Student: What are we starting with, and how does it sit? The target is a beta/gamma crystallin-related protein from Prosthecobacter sp.: MKLHHTLLLTLFGLLTLASCSGHLPNTSPAYYNPNCYANIYEDSDLHGEVVQIQGPASFSSLKHLKGRDWDSMISSIQTGPGCWLVLYKDKDFKDTSMVIGPNTTTAKLGEMDDEVESIKVFDRLP

The starting binder is a nanobody, numbered sequentially along its chain: QVQLQESGGGLVQPGGSLRLSCAASGTTFSLNAMGWYRQAPGKERELVASINSDGSTNYAESVEGRFTISRDNVKNTLYLQMNSLKPEDTAMYYCRDLNGMSWGQGTQVTVSS

Tutor: It has no reliably predicted position on the target. All structures and outcomes here are computed rather than measured.

Student: Then Leu98, in the binder's CDR3, has no known partners. Is p.Leu98Phe predicted to outperform the start at binding?

Tutor: Yes, by a wide margin, and it becomes the best design so far. A defined pose appears, with Phe98 against the target's Val86 and Val99 and its backbone hydrogen-bonded to the target's Tyr88. The broad ring probably covers these hydrophobic strand residues better than leucine can.

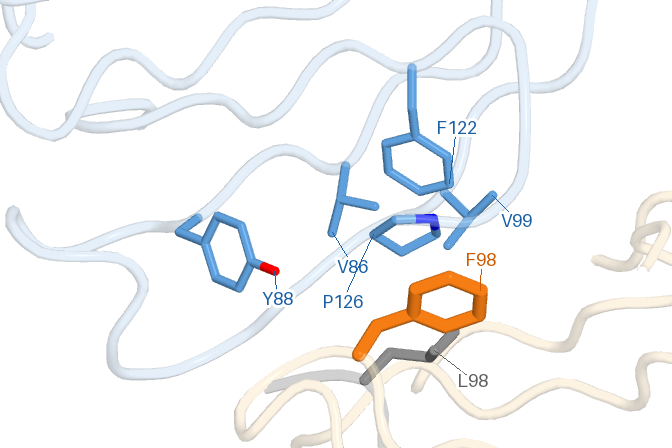
The p.Leu98Phe site with target Val86, Tyr88 and Val99; close-ups show the old side chain gray, the new one orange and target residues blue. In every panel, a dashed line is a polar contact in that particular model; a bond that most other predictions lack is treated as absent in the text.

Student: Is predicted binding lost with p.Phe98Val, which replaces the ring lying on those valines?

Tutor: Yes, it declines sharply, and the pose becomes uncertain. Valine is hydrophobic too, but presumably too short to fill the space. Phe98 stays.

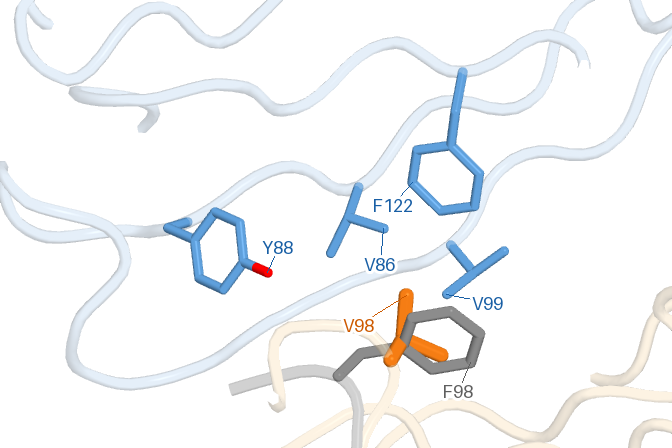
The p.Phe98Val mutant laid onto the earlier pose, with target Val86, Tyr88 and Val99.

Student: In CDR1, Leu31 forms a backbone-to-backbone hydrogen bond with the target's Ser97. Does p.Leu31Thr make the modelled association less stable?

Tutor: No, it becomes more stable, and we carry Thr31 forward. It keeps that bond and rests against the target's Thr96, although the binder's Met101 leaves the target's Pro126. A shorter, branched side chain may fit better beside this loop.

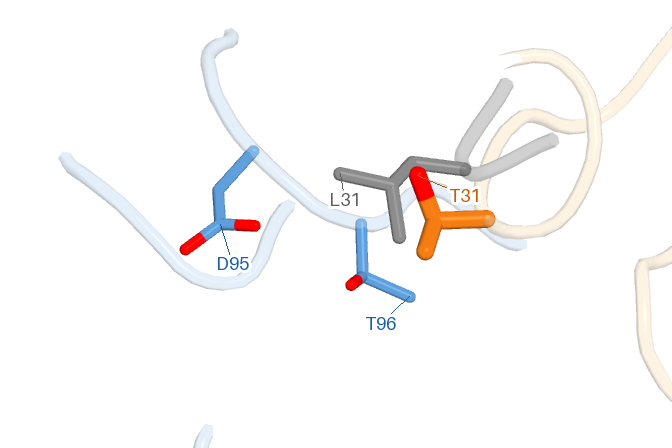
The p.Leu31Thr site with target Asp95 and Thr96.

Student: Asn52, in CDR2, lies against the target's Met98 and hydrogen-bonds to the backbone of its Val99. Which way does predicted affinity move with p.Asn52Leu?

Tutor: Steeply downward, so Asn52 stays. The mutant has no dependable pose. Leucine is similar in size but cannot make a side-chain hydrogen bond, which may leave the target's backbone without a partner.

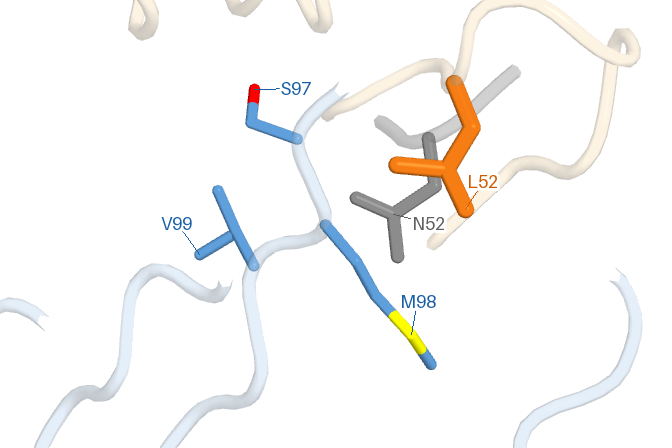
The p.Asn52Leu site with target Ser97, Met98 and Val99.

Student: Tyr59, also in CDR2, has no consistent contact with the target. Is p.Tyr59Trp likely to hurt the interaction?

Tutor: No, it is predicted to help, and this is now the best design so far. Trp59 makes no consistent contact either. Elsewhere, the binder's Arg96 gains a hydrogen bond to the backbone of the target's Pro126, but the contacts don't reveal how tryptophan helps.

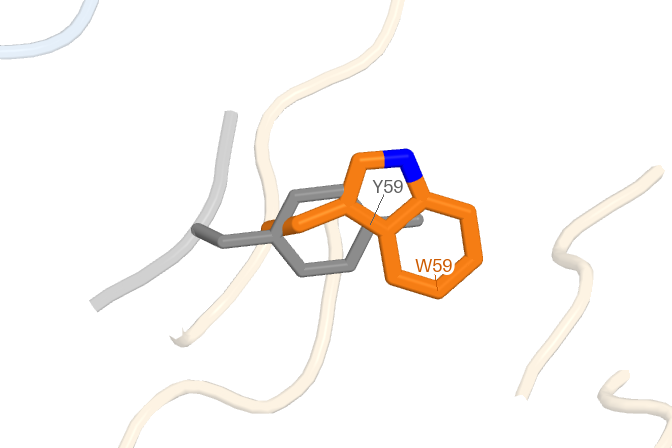
The p.Tyr59Trp site, with no target residue close enough to be drawn.

Student: Asn32, in CDR1, only grazes the target's Asp95 and Ser97. Is p.Asn32Ser expected to outperform the best design so far?

Tutor: No, it underperforms, and we keep Asn32. Serine still brushes Ser97 but no longer reaches Asp95. Such faint contacts explain little, though asparagine might also help shape the binder's loop.

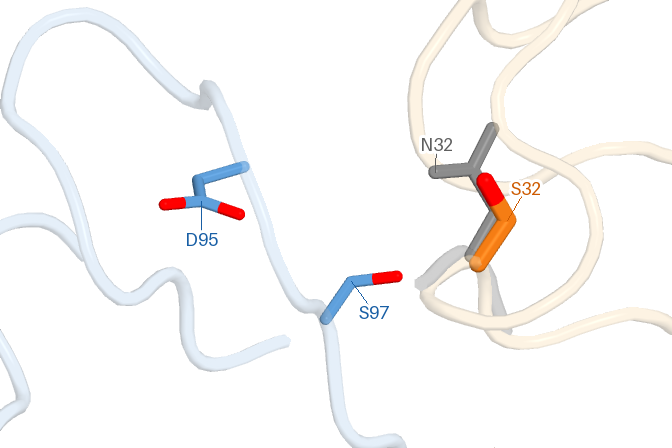
The p.Asn32Ser site with target Asp95 and Ser97.

Student: Asp54, in CDR2, lightly touches the target's Met98 and Glu111. Is binding lost with p.Asp54Met?

Tutor: Yes, predicted binding falls a long way, so Asp54 remains. Methionine settles against Glu111, while the binder's Asn58 loses its hydrogen bond to the backbone of the target's Gly101. Removing an acid near another acid sounds attractive, but the longer, greasy side chain may displace CDR2.

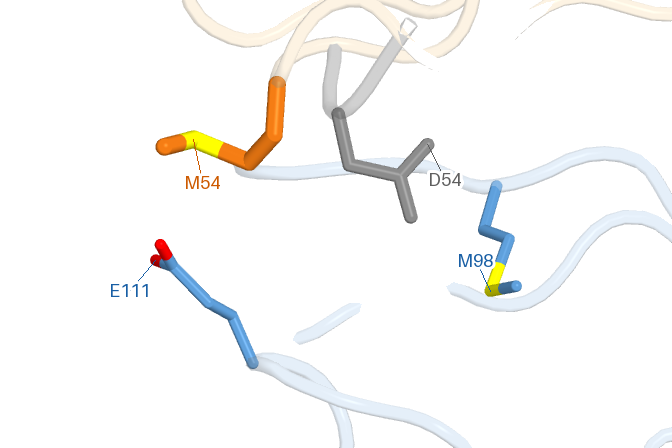
The p.Asp54Met site with target Met98 and Glu111.

Student: Asn58 itself, in CDR2, leans on the target's Trp84 and hydrogen-bonds to the backbone at Val99 and Gly101. Does p.Asn58Ser destabilize the modelled association?

Tutor: Yes, greatly, and Asn58 is retained. Serine has no lasting contact with the target. An amide can both donate and accept hydrogen bonds, and serine's hydroxyl is probably too close to its own backbone to reach the same partners.

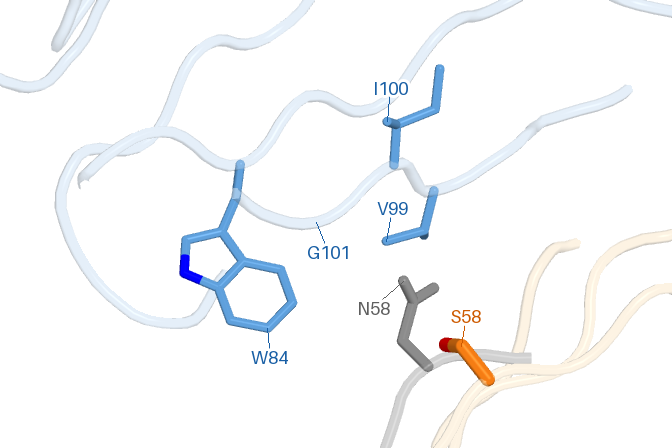
The p.Asn58Ser site with target Trp84, Val99, Ile100 and Gly101.

Student: Phe98 now touches the target's Leu125 as well as Val86 and Val99, and keeps its backbone bond to Tyr88. Where does predicted affinity go with p.Phe98Ile?

Tutor: Far downward, with no trustworthy pose, so we keep phenylalanine. Leucine, valine and isoleucine all fall short here, suggesting that the patch needs a large, flat ring and that hydrophobicity alone is insufficient.

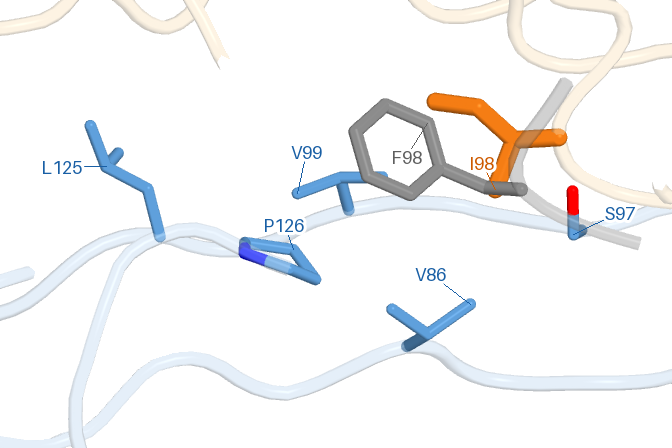
The p.Phe98Ile site with target Val86, Val99 and Leu125.

Student: Would p.Asn52Gln hurt the interaction, given asparagine's contact with the target's Met98 and bond to its Val99 backbone?

Tutor: Yes, it is predicted to hurt badly, and Asn52 stays. Glutamine preserves those contacts, but the binder's Asn58 loses its hold on the target's Trp84, Val99 and Gly101. The binder's Asp54 also comes close to the like-charged target Glu111. The extra methylene seems to push the rest of CDR2 out of position.

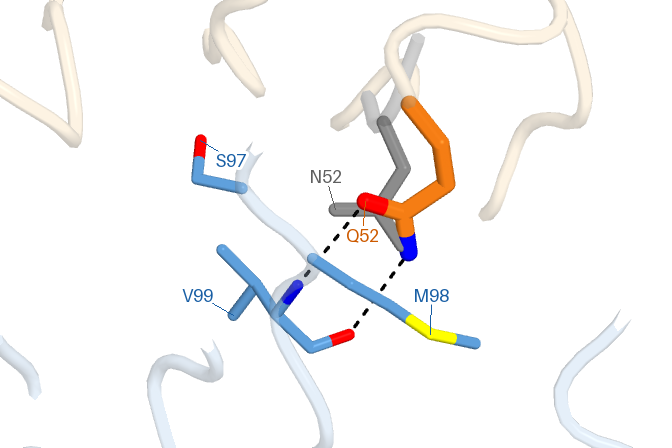
The p.Asn52Gln site with target Ser97, Met98 and Val99.

Student: Arg96, at the base of CDR3, hydrogen-bonds to the backbone of the target's Pro126. Is p.Arg96Met predicted to outperform the best design so far?

Tutor: Yes, it does, and Met96 is carried forward. It merely brushes Pro126, so the hydrogen bond appears dispensable. Perhaps a neutral side chain is easier to accommodate near the hydrophobic patch, but the contacts don't establish that.

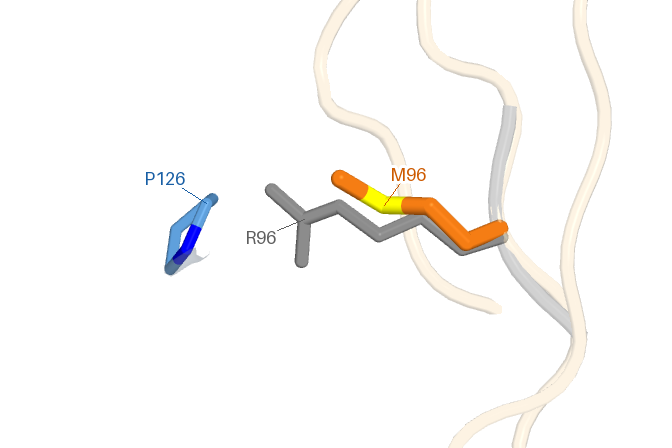
The p.Arg96Met site with target Pro126.

Student: Thr31 rests on the target's Thr96 and shares a backbone bond with its Ser97. Is predicted binding lost with p.Thr31Ile?

Tutor: No, it is preserved at about the same level, so we stay with Thr31. Isoleucine keeps those contacts and adds the target's Asp95, while the backbone of the binder's Arg45 bonds to the target's Arg124. Threonine and isoleucine both branch at the beta carbon, unlike leucine, so shape may matter more than the hydroxyl.

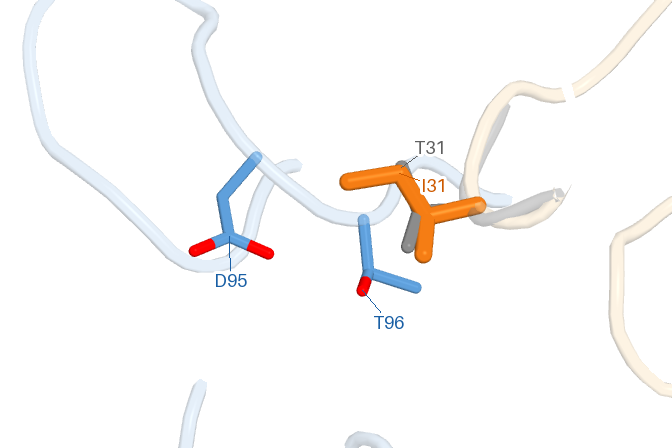
The p.Thr31Ile site with target Asp95 and Thr96.

Student: Does p.Phe98Gln make the association less stable? It replaces the ring touching the target's Val86, Val99 and Leu125.

Tutor: Yes, much less stable in the prediction, and the placement becomes unreliable. A flexible, polar side chain is probably a poor cover for this hydrophobic surface. Phe98 remains.

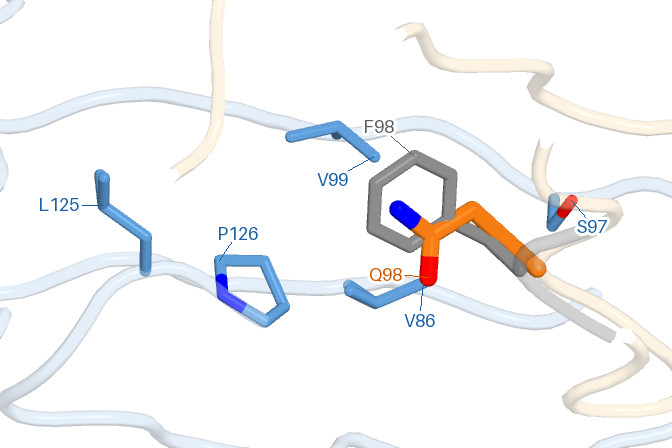
The p.Phe98Gln site with target Val86, Val99 and Leu125.

Student: Asn58 touches the target's Trp84 and bonds to the backbone of its Val99 and Gly101. Which way does computed affinity move with p.Asn58Val?

Tutor: Sharply downward, so we keep Asn58. Valine touches the target's Val99 but cannot supply those hydrogen bonds. Other binder–target contacts go too: Leu47 with Trp84, Phe98 with Leu125, and Asn99 with Ser97, naming the binder's residue first. Together with serine, this suggests that the position needs both reach and polarity.

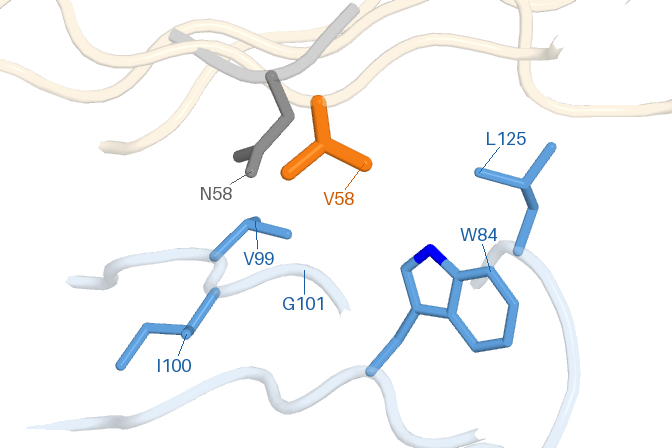
The p.Asn58Val site with target Trp84, Val99, Gly101 and Leu125.

Student: Is p.Asn52His likely to hurt, where asparagine meets the target's Met98 and Val99 backbone?

Tutor: Yes, the predicted harm is large, and no convincing pose remains. Histidine can hydrogen-bond, but its ring is bulkier. Taken with leucine and glutamine, that points to a site needing a compact amide, and Asn52 stays.

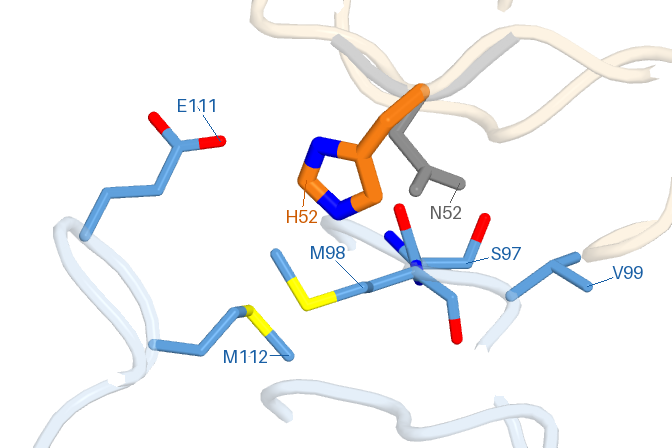
The p.Asn52His mutant laid onto the earlier pose, with target Ser97, Met98, Val99 and Glu111.

Student: Ser50, in CDR2, just skims the target's Val99. Is p.Ser50Arg predicted to outperform the best design so far?

Tutor: No, they perform alike, and Ser50 is kept. Arginine lies against Val99, and the binder's Ser53 gains a bond to the backbone of the target's Ser97. However, the binder's Leu47 leaves the target's Leu125, and its Asn58 loses the target's Trp84 and the Val99 backbone bond. Gains and losses may cancel.

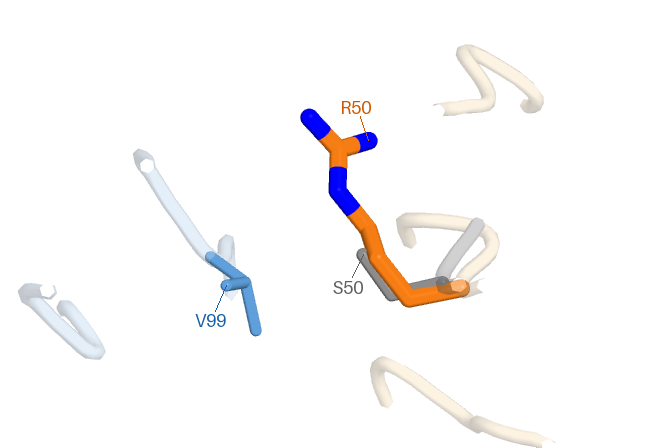
The p.Ser50Arg site with target Val99.

Student: Which design comes out best overall?

Tutor: The one carrying p.Leu31Thr + p.Tyr59Trp + p.Arg96Met + p.Leu98Phe. It has a confidently modelled interface and far better predicted binding than the start. Its sequence is: QVQLQESGGGLVQPGGSLRLSCAASGTTFSTNAMGWYRQAPGKERELVASINSDGSTNWAESVEGRFTISRDNVKNTLYLQMNSLKPEDTAMYYCMDFNGMSWGQGTQVTVSS

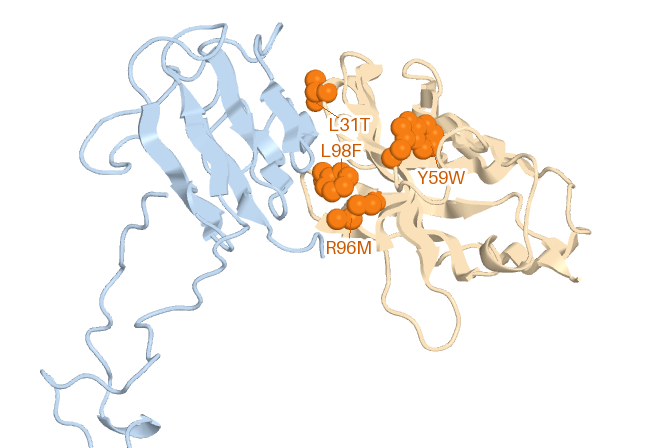
The final complex, with the target pale blue, the binder pale orange and side chains that differ from the start as orange spheres.

Student: So what does this target want from a binder?

Tutor: The predictions favor an aromatic ring at binder position 98, covering the target's Val86, Val99 and Leu125. Phenylalanine is the only residue tried that yields a defined pose. They also favor asparagines at binder positions 52 and 58, whose amides meet the target's backbone at Val99 and, for position 58, Gly101. At binder position 31, a beta-branched side chain does well beside the target's Thr96, while the backbone pairs with its Ser97.

Around this core, the binder's Tyr37, Leu47, Met101 and Trp103 meet the target's hydrophobic Trp84, Phe122, Leu125 and Pro126. Binder Ala33 and Asn99 bond to target Ser97, binder Ser53 bonds to target Glu111, and binder Glu44 forms a salt bridge with target Arg124. These binder positions are not varied, so their importance is untested. The binder's Trp59 and Met96 are favored for less clear reasons.

The predictions argue against aliphatic or polar substitutes for the binder's Phe98, changing the length or chemistry of its Asn52 or Asn58, methionine at position 54 and serine at position 32. They also caution against judging a replacement by its own contacts, since it can keep them all while its neighbors lose theirs.